Scientist: Which surface of the target, a bacterial resolvase HTH domain-containing protein, does this 94-residue minibinder cover?

The target sequence is: MARISKAQLIKLQKKFKTDAAIGEQFGITRQAVHQLRKKYGIESSLADNPERNAEIAKLYEDGTSGTALAKKFKLSISQTYRIINEAKKAAKKSARKKK

The starting binder is: PGPEDVLIQALFETGREVGDGEMSPEEGISTLVVARKDVPGMDDLDEDAATAKIAELFEKYLARYDANPDKFAQYAPSPESAREGAERIIALVQ

The predicted pose of the binder on its target:
């Protein structure tokens, strides 16, 4: 829908993660969502690249600074630390269960 | 770039994302608390102390930004969004 605002699309991306899932909500194609997202300058969701995210988290735990990771993976400082924080939360959840 | 520059950049990037609605204020604080581990002088702070320090730094850098906007333009490409996000984070901590 061409009437999806930038703010709405940001919220939809956080909830549904992928352009395909957003498209299903509005009865439009993944490509239509992709074009709208590019029109607004919105990058793809961090959840769209789980292998990259896991690698970043591993390198951070192994001693690589968040700054070096941001440069290596061409991410902002804030996005890099979000990835690290999400991995930390997931690890804490797993460690808490039945030890 | 030095450790202070990394923190300044992270603060303004996170503030903009909160102000634009890309991130909640709570998520913004959580992200910055993780980042404190790479900042000398903050890496030993517990999470509550780090949260308070982050709010203090947001207030300090907003004041310095108002005094010299050109120096901080590279950290705040959308200054109104960055200000709003910083204010929401500060309010959440208090």

Colleague: Mostly a helical one. The binder's first helix lies against target Ser76, Ile77 and Ser78, and its second covers target Tyr81, Arg82 and Asn85, reaching Tyr60. The structures and all effects on binding come from computation, not measurement. Each candidate is compared with the baseline, the best design so far.

Scientist: Would you classify p.Thr31Ser as affinity-enhancing, affinity-reducing or neutral?

Colleague: Neutral in the prediction, so the baseline stays. Thr31, in the binder's second helix, rests against target Tyr81 and Arg82. Serine, a methyl group smaller, keeps only the Tyr81 contact, suggesting that the other is dispensable.

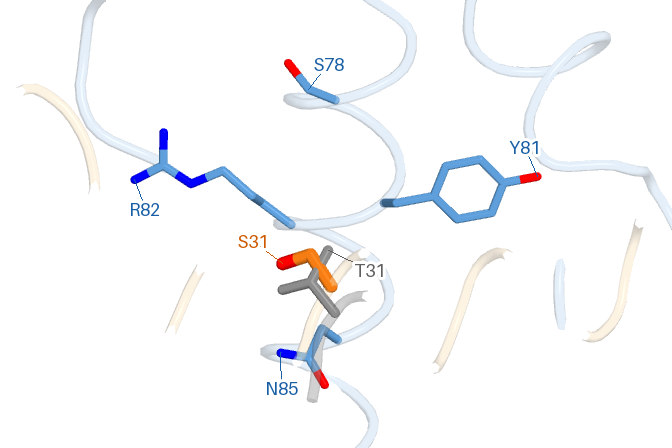
The p.Thr31Ser site, with the old side chain gray, the new one orange, and target Ser78, Tyr81, Arg82 and Asn85 blue. Throughout, dashed lines are the polar contacts of just the one model drawn; the description keeps to bonds found in a majority of the models.

Scientist: Suppose I claim that p.Gly21Thr binds better than the baseline. Do you agree?

Colleague: I disagree; predicted binding is about equal, and glycine stays. This binder loop residue grazes target Lys14, whereas threonine lies against target Arg30 and His34. The different contacts bring no evident advantage.

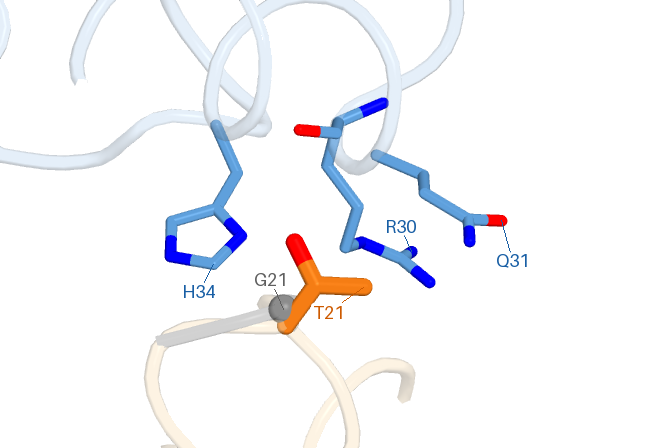
The p.Gly21Thr site with target Arg30, Gln31 and His34, the old binder overlaid on the new pose.

Scientist: Is p.Ala35Asp worth pursuing?

Colleague: No, it is predicted to bind far worse. Ala35, in the binder's second helix, sits against target Tyr81, and with aspartate there is no reliable placement of the binder. Burying a carboxylate against an aromatic ring probably costs it water without supplying a partner.

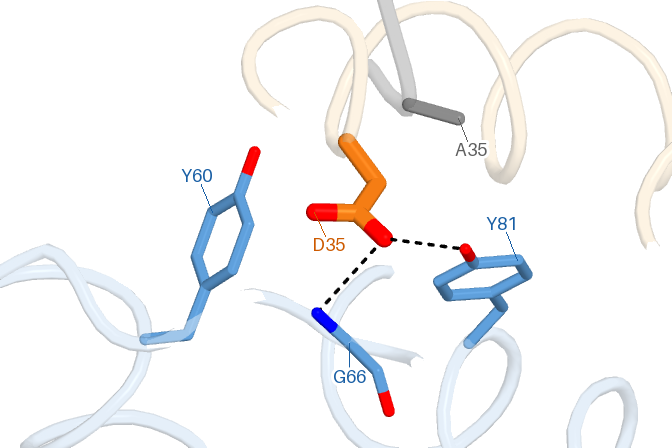
The p.Ala35Asp site with target Tyr60, Gly66 and Tyr81.

Scientist: Is binding diminished with p.Glu27Asp?

Colleague: No, it is about the same as modelled, and the baseline stands. Glu27, in the binder's second helix, forms a salt bridge with target Arg82 but lies near the like charge of target Glu86. The shorter aspartate pairs with target Lys89 instead, apparently an even trade.

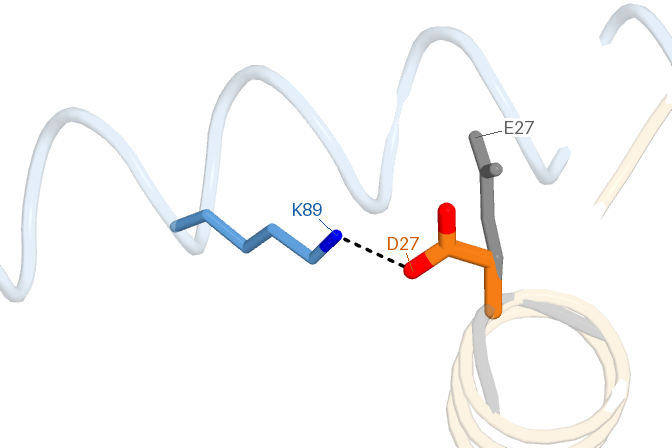
The p.Glu27Asp site with target Lys89, the old binder overlaid on the new pose.

Scientist: Following p.Ala35Leu, how does the binder compare with the baseline?

Colleague: It is predicted to bind better and becomes the baseline. Leucine meets target Tyr81 as alanine does, and its larger nonpolar surface may cover the ring more fully. The gain comes although binder Asp38 loses its hydrogen bond to the target's Gly66 backbone.

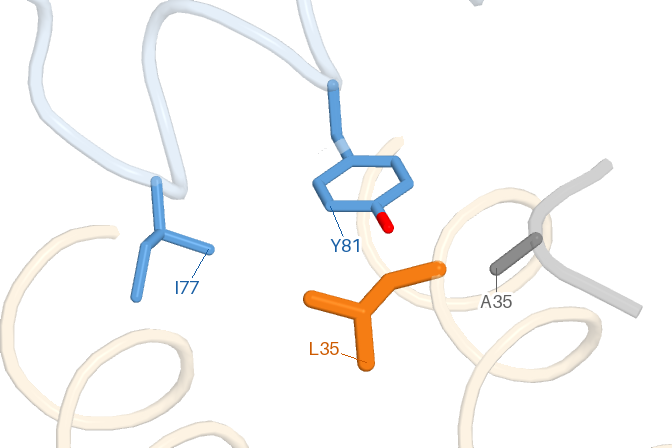
The p.Ala35Leu site with target Ile77 and Tyr81.

Scientist: Does p.Glu13Lys enhance affinity, reduce it or leave it alone?

Colleague: It greatly reduces predicted affinity. Glu13, in the binder's first helix, hydrogen-bonds to the backbone of target Ile77 and Ser78; the lysine candidate finds no dependable arrangement. A carboxylate can accept bonds from backbone NH groups, which lysine's positive tip cannot, and that may explain the loss.

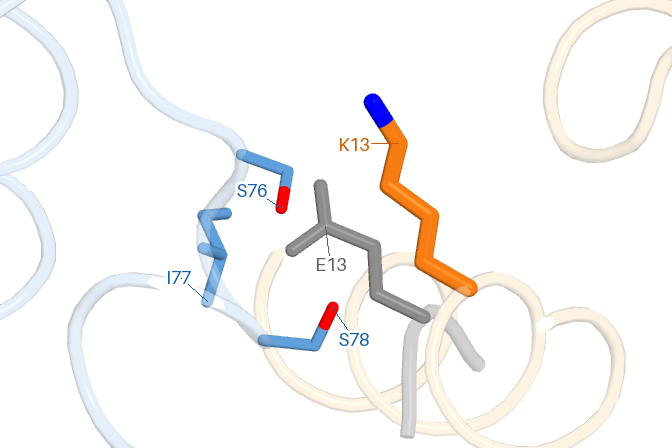
The p.Glu13Lys site with target Ser76, Ile77 and Ser78.

Scientist: Agree or disagree: p.Leu35Arg makes a better binder.

Colleague: Disagree; computed binding is far worse. Binder Leu35 lies against target Tyr81, but with arginine the complex cannot be modelled with confidence. Both charges have now fared badly here, which suggests a spot suited to a nonpolar group.

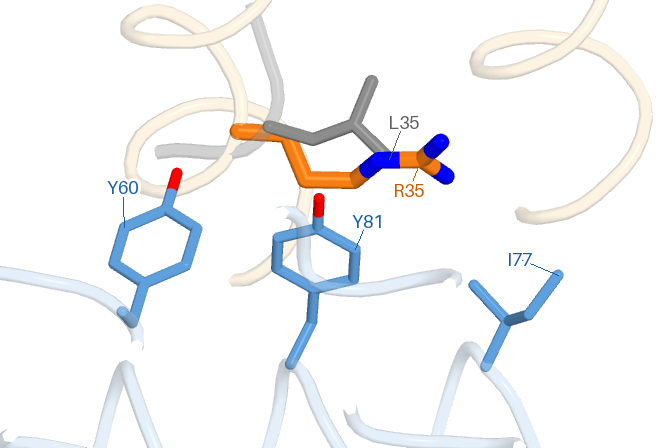
The p.Leu35Arg site with target Tyr60, Ile77 and Tyr81.

Scientist: Is there a case for pursuing p.Lys37Arg?

Colleague: Not for binding, which is predicted to be about unchanged, so lysine stays. Lys37, in the binder's second helix, only brushes target Tyr60. Arginine rests on that tyrosine and hydrogen-bonds to it and to the target backbone at Tyr60 and Thr64. Binder Val34 and Asp38 gain bonds too, but Asp38 loses one to Tyr60, and binder Glu27 loses its salt bridge with target Arg82. The changes plausibly cancel.

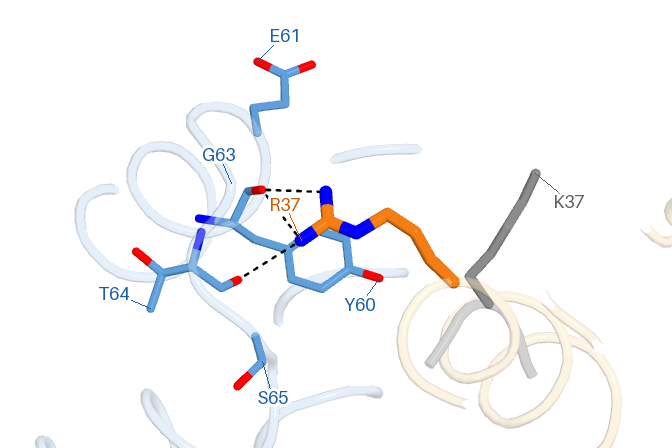
The p.Lys37Arg site with target Tyr60, Glu61, Gly63, Thr64 and Ser65.

Scientist: Does p.Val34Met diminish binding?

Colleague: Yes, greatly, according to the prediction. Val34, in the binder's second helix, nestles against target Tyr81, Ile84 and Asn85. Methionine leaves the binder's position uncertain. It is also nonpolar, so its extra length is the likelier problem.

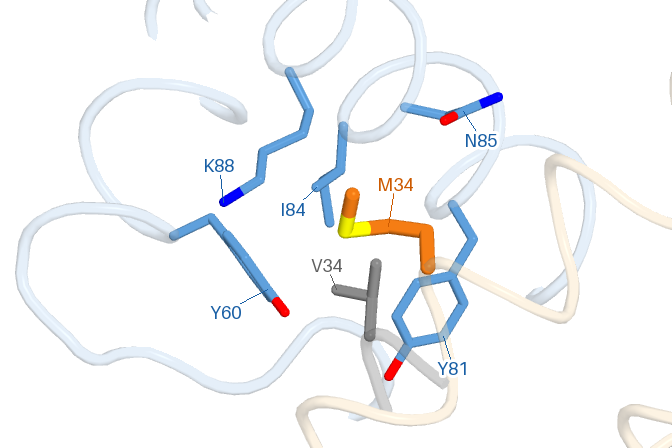
The p.Val34Met site with target Tyr60, Tyr81, Ile84, Asn85 and Lys88.

Scientist: How does the p.Ala10Pro candidate compare with the baseline?

Colleague: It is expected to bind worse. Ala10, in the binder's first helix, lightly touches target Ile77 and Ser78. Proline settles against Ile77, but binder Val6 and Gln9 lose their contacts with that residue. Proline lacks the backbone NH that a helix uses, so it may distort this stretch.

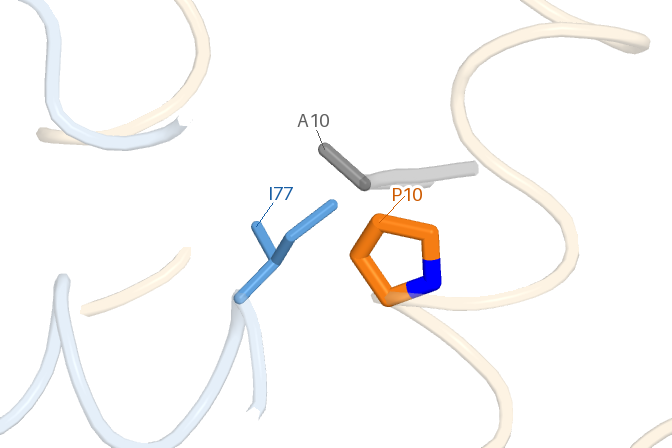
The p.Ala10Pro site with target Ile77.

Scientist: Is p.Glu17Gln affinity-enhancing, affinity-reducing or neutral?

Colleague: Strongly enhancing in the prediction, and it joins Leu35 in the baseline. At this position in the binder's first helix, both side chains hydrogen-bond to target Ser78. With glutamine, binder Thr14 also bonds to Ser78 and binder Asp20 meets target Ile10, although binder Arg16 comes near the like charge of target Lys6. Removing the negative charge while keeping the hydrogen bond may let the helix sit more favorably.

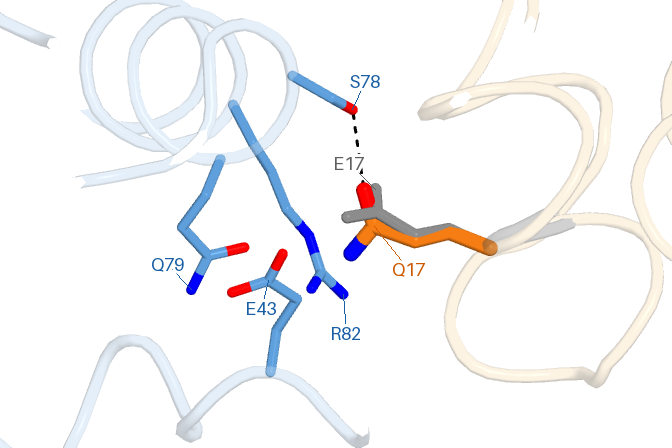
The p.Glu17Gln site with target Glu43, Ser78, Gln79 and Arg82, the old binder overlaid on the new pose.

Scientist: Would you agree with a claim that p.Glu13His improves on this baseline?

Colleague: No; modelled binding is far worse. Glutamate's bonds to the backbone of target Ile77 and Ser78 disappear, and histidine only skims Ser76 and Ser78. Binder Gln9 and Asp20 lose contact with target Ile77 and Ile10 respectively, while binder Asp38 picks up target Ser65. Taken with the lysine result, this points to the carboxylate as an anchor.

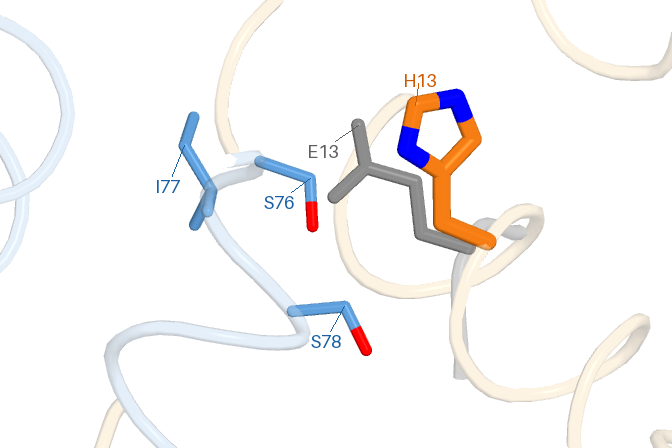
The p.Glu13His site with target Ser76, Ile77 and Ser78.

Scientist: Is p.Thr31His worth taking further?

Colleague: No, its predicted binding is much weaker. Threonine fits against target Tyr81 and Arg82, whereas histidine yields no trustworthy complex. Since the smaller serine is tolerated in the starting design, the ring is probably too bulky.

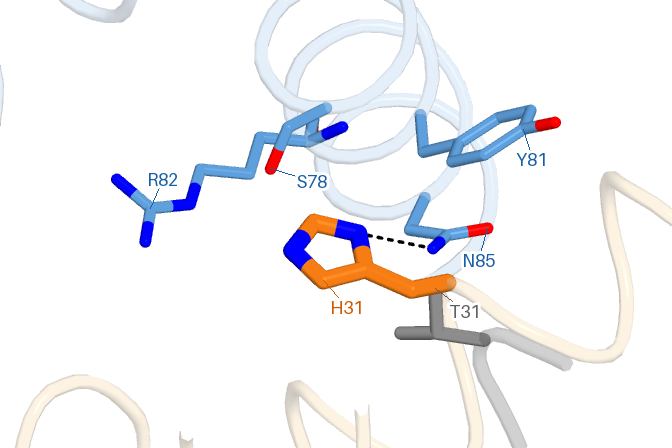
The p.Thr31His site with target Ser78, Tyr81, Arg82 and Asn85.

Scientist: Is binding diminished in the p.Met23Thr candidate?

Colleague: Yes, the computed loss is large. Met23, in the loop between the binder's first two helices, lies along target Arg82, which the shorter threonine hardly reaches. Arg82 also loses its salt bridge with binder Glu27 and its bond to the binder's Glu22 backbone. Glu27 turns to target Lys89, and binder Glu13 gains a bond to target Ser78 as binder Thr14 loses one. Methionine may hold the arginine where its other partners can reach it.

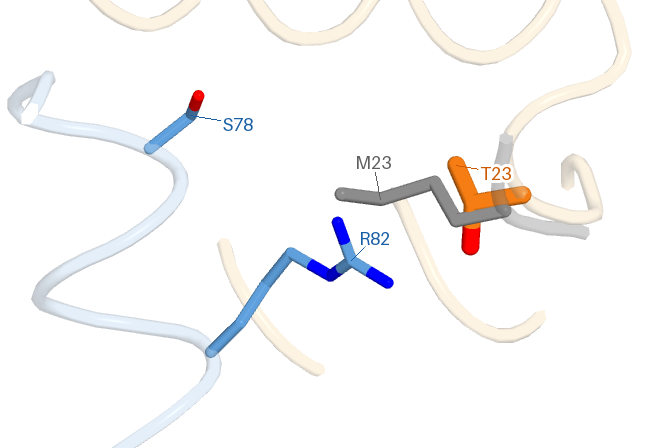
The p.Met23Thr site with target Ser78 and Arg82.

Scientist: Following p.Leu35Ser, where does the binder stand?

Colleague: It is predicted to bind worse than the baseline. Serine still touches target Tyr81, but neighboring binder Val34 loses contact with target Tyr81 and Lys88. A small polar group presumably covers this patch less well than leucine.

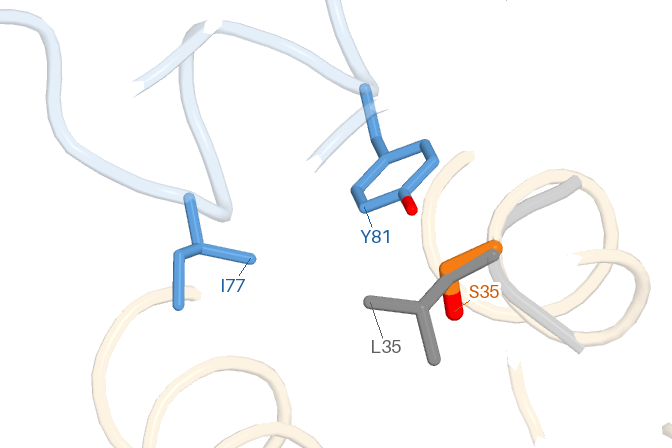
The p.Leu35Ser site with target Ile77 and Tyr81.

Scientist: How would you classify the effect of p.Val34Asp on affinity?

Colleague: As a large predicted reduction. In this baseline, valine contacts target Tyr81, Asn85 and Lys88. Aspartate gives no convincing placement, despite that lysine nearby. Together with methionine, this suggests that the position needs something both compact and nonpolar.

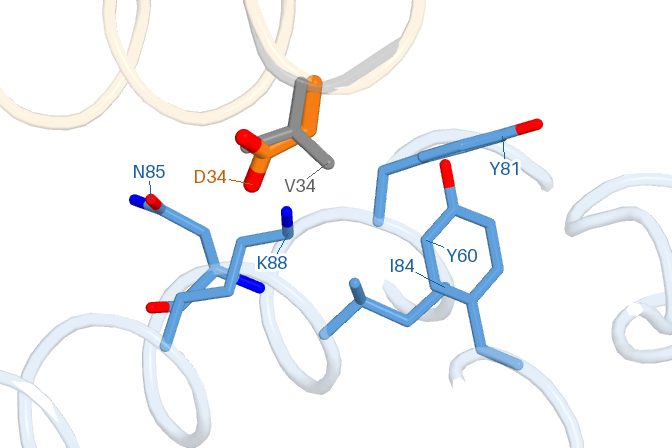
The p.Val34Asp site with target Tyr60, Tyr81, Ile84, Asn85 and Lys88, the candidate overlaid on the earlier design's pose.

Scientist: Take the claim that p.Glu22Asp binds better than the baseline. Agree or disagree?

Colleague: Disagree; it is predicted to bind far worse. Glu22, in the binder's loop, rests against target Ile10 and Ile42 and hydrogen-bonds to the target's Glu43 backbone. Aspartate gives up those contacts, keeping the bond from its own backbone to target Arg82 and adding a salt bridge there. Binder Asp20 also stops resting on target Lys6. The charge is unchanged, so glutamate's reach seems to be what matters.

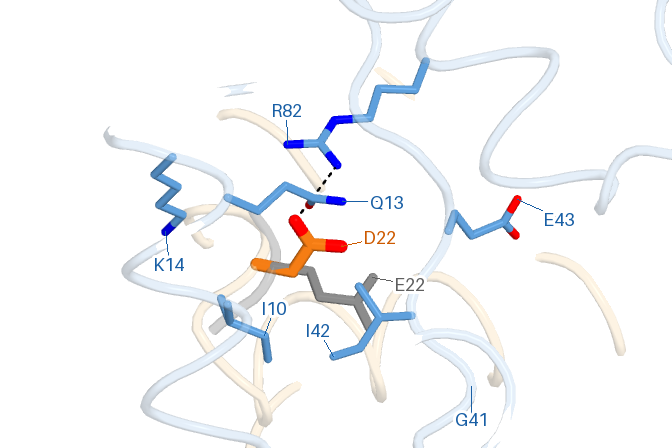
The p.Glu22Asp site with target residues including Ile10, Ile42, Glu43 and Arg82.

Scientist: Does p.Arg16Asp deserve pursuing?

Colleague: No, expected binding is far weaker. Arg16, in the binder's first helix, forms a salt bridge with target Glu43 while lying near positive target Lys6. Aspartate merely grazes target His34. Binder Gln17 loses its bond to target Ser78, and binder Val6 and Asp20 no longer rest on target Ile77 and Lys6. Binder Glu22 and Pro77 newly meet target Arg37 and Gln31, hinting at a shifted binder. Losing the salt bridge probably outweighs relieving the repulsion.

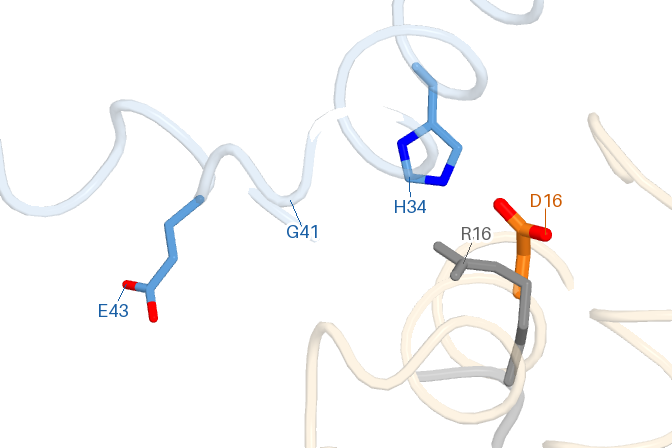
The p.Arg16Asp site with target His34, Gly41 and Glu43.

Scientist: Does the substitution p.Thr31Gln diminish binding?

Colleague: Yes, sharply, as modelled. Threonine's fit against target Tyr81 and Arg82 gives way to an unresolved arrangement. Glutamine is more flexible than histidine but also larger than threonine, which again suggests limited room.

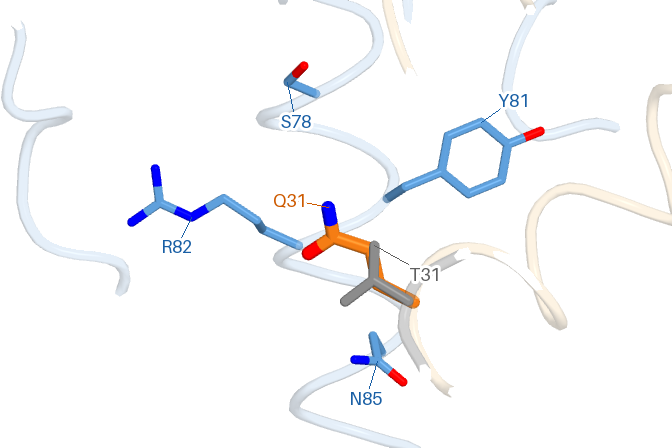
The p.Thr31Gln site with target Ser78, Tyr81, Arg82 and Asn85.

Scientist: Which design comes out best overall?

Colleague: The one carrying p.Glu17Gln/p.Ala35Leu. It is predicted to bind far better than the start, and its interface is modelled with confidence, though whether it really binds is unknown.

Its sequence is: PGPEDVLIQALFETGRQVGDGEMSPEEGISTLVVLRKDVPGMDDLDEDAATAKIAELFEKYLARYDANPDKFAQYAPSPESAREGAERIIALVQ

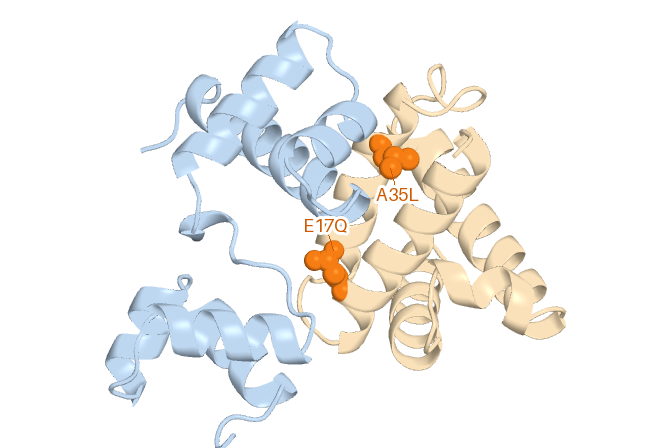
The final complex, with the target pale blue, the binder pale orange, and the p.Glu17Gln/p.Ala35Leu side chains as orange spheres.

Scientist: So what does this target want from a binder?

Colleague: Around target Tyr81, the predictions favor a closely fitted second helix: small threonine or serine at binder position 31, compact nonpolar valine at 34, and leucine at 35. In the first helix they favor Glu13 bonding to the backbone of target Ile77 and Ser78, neutral Gln17 bonding to Ser78, and Arg16 paired with target Glu43. In the loop they favor long side chains, with binder Glu22 reaching target Ile10, Ile42 and Glu43, and binder Met23 lying on target Arg82.

They disfavor bulk at binder position 31, extra length or negative charge at 34, and charge or a small polar group at 35. They also count against replacing Glu13, reversing the charge at 16, shortening 22 or 23, and putting proline at 10. The substitutions tried at 21, 27 and 37 change contacts with little predicted effect, so a new hydrogen bond or salt bridge alone is no sign of a better design.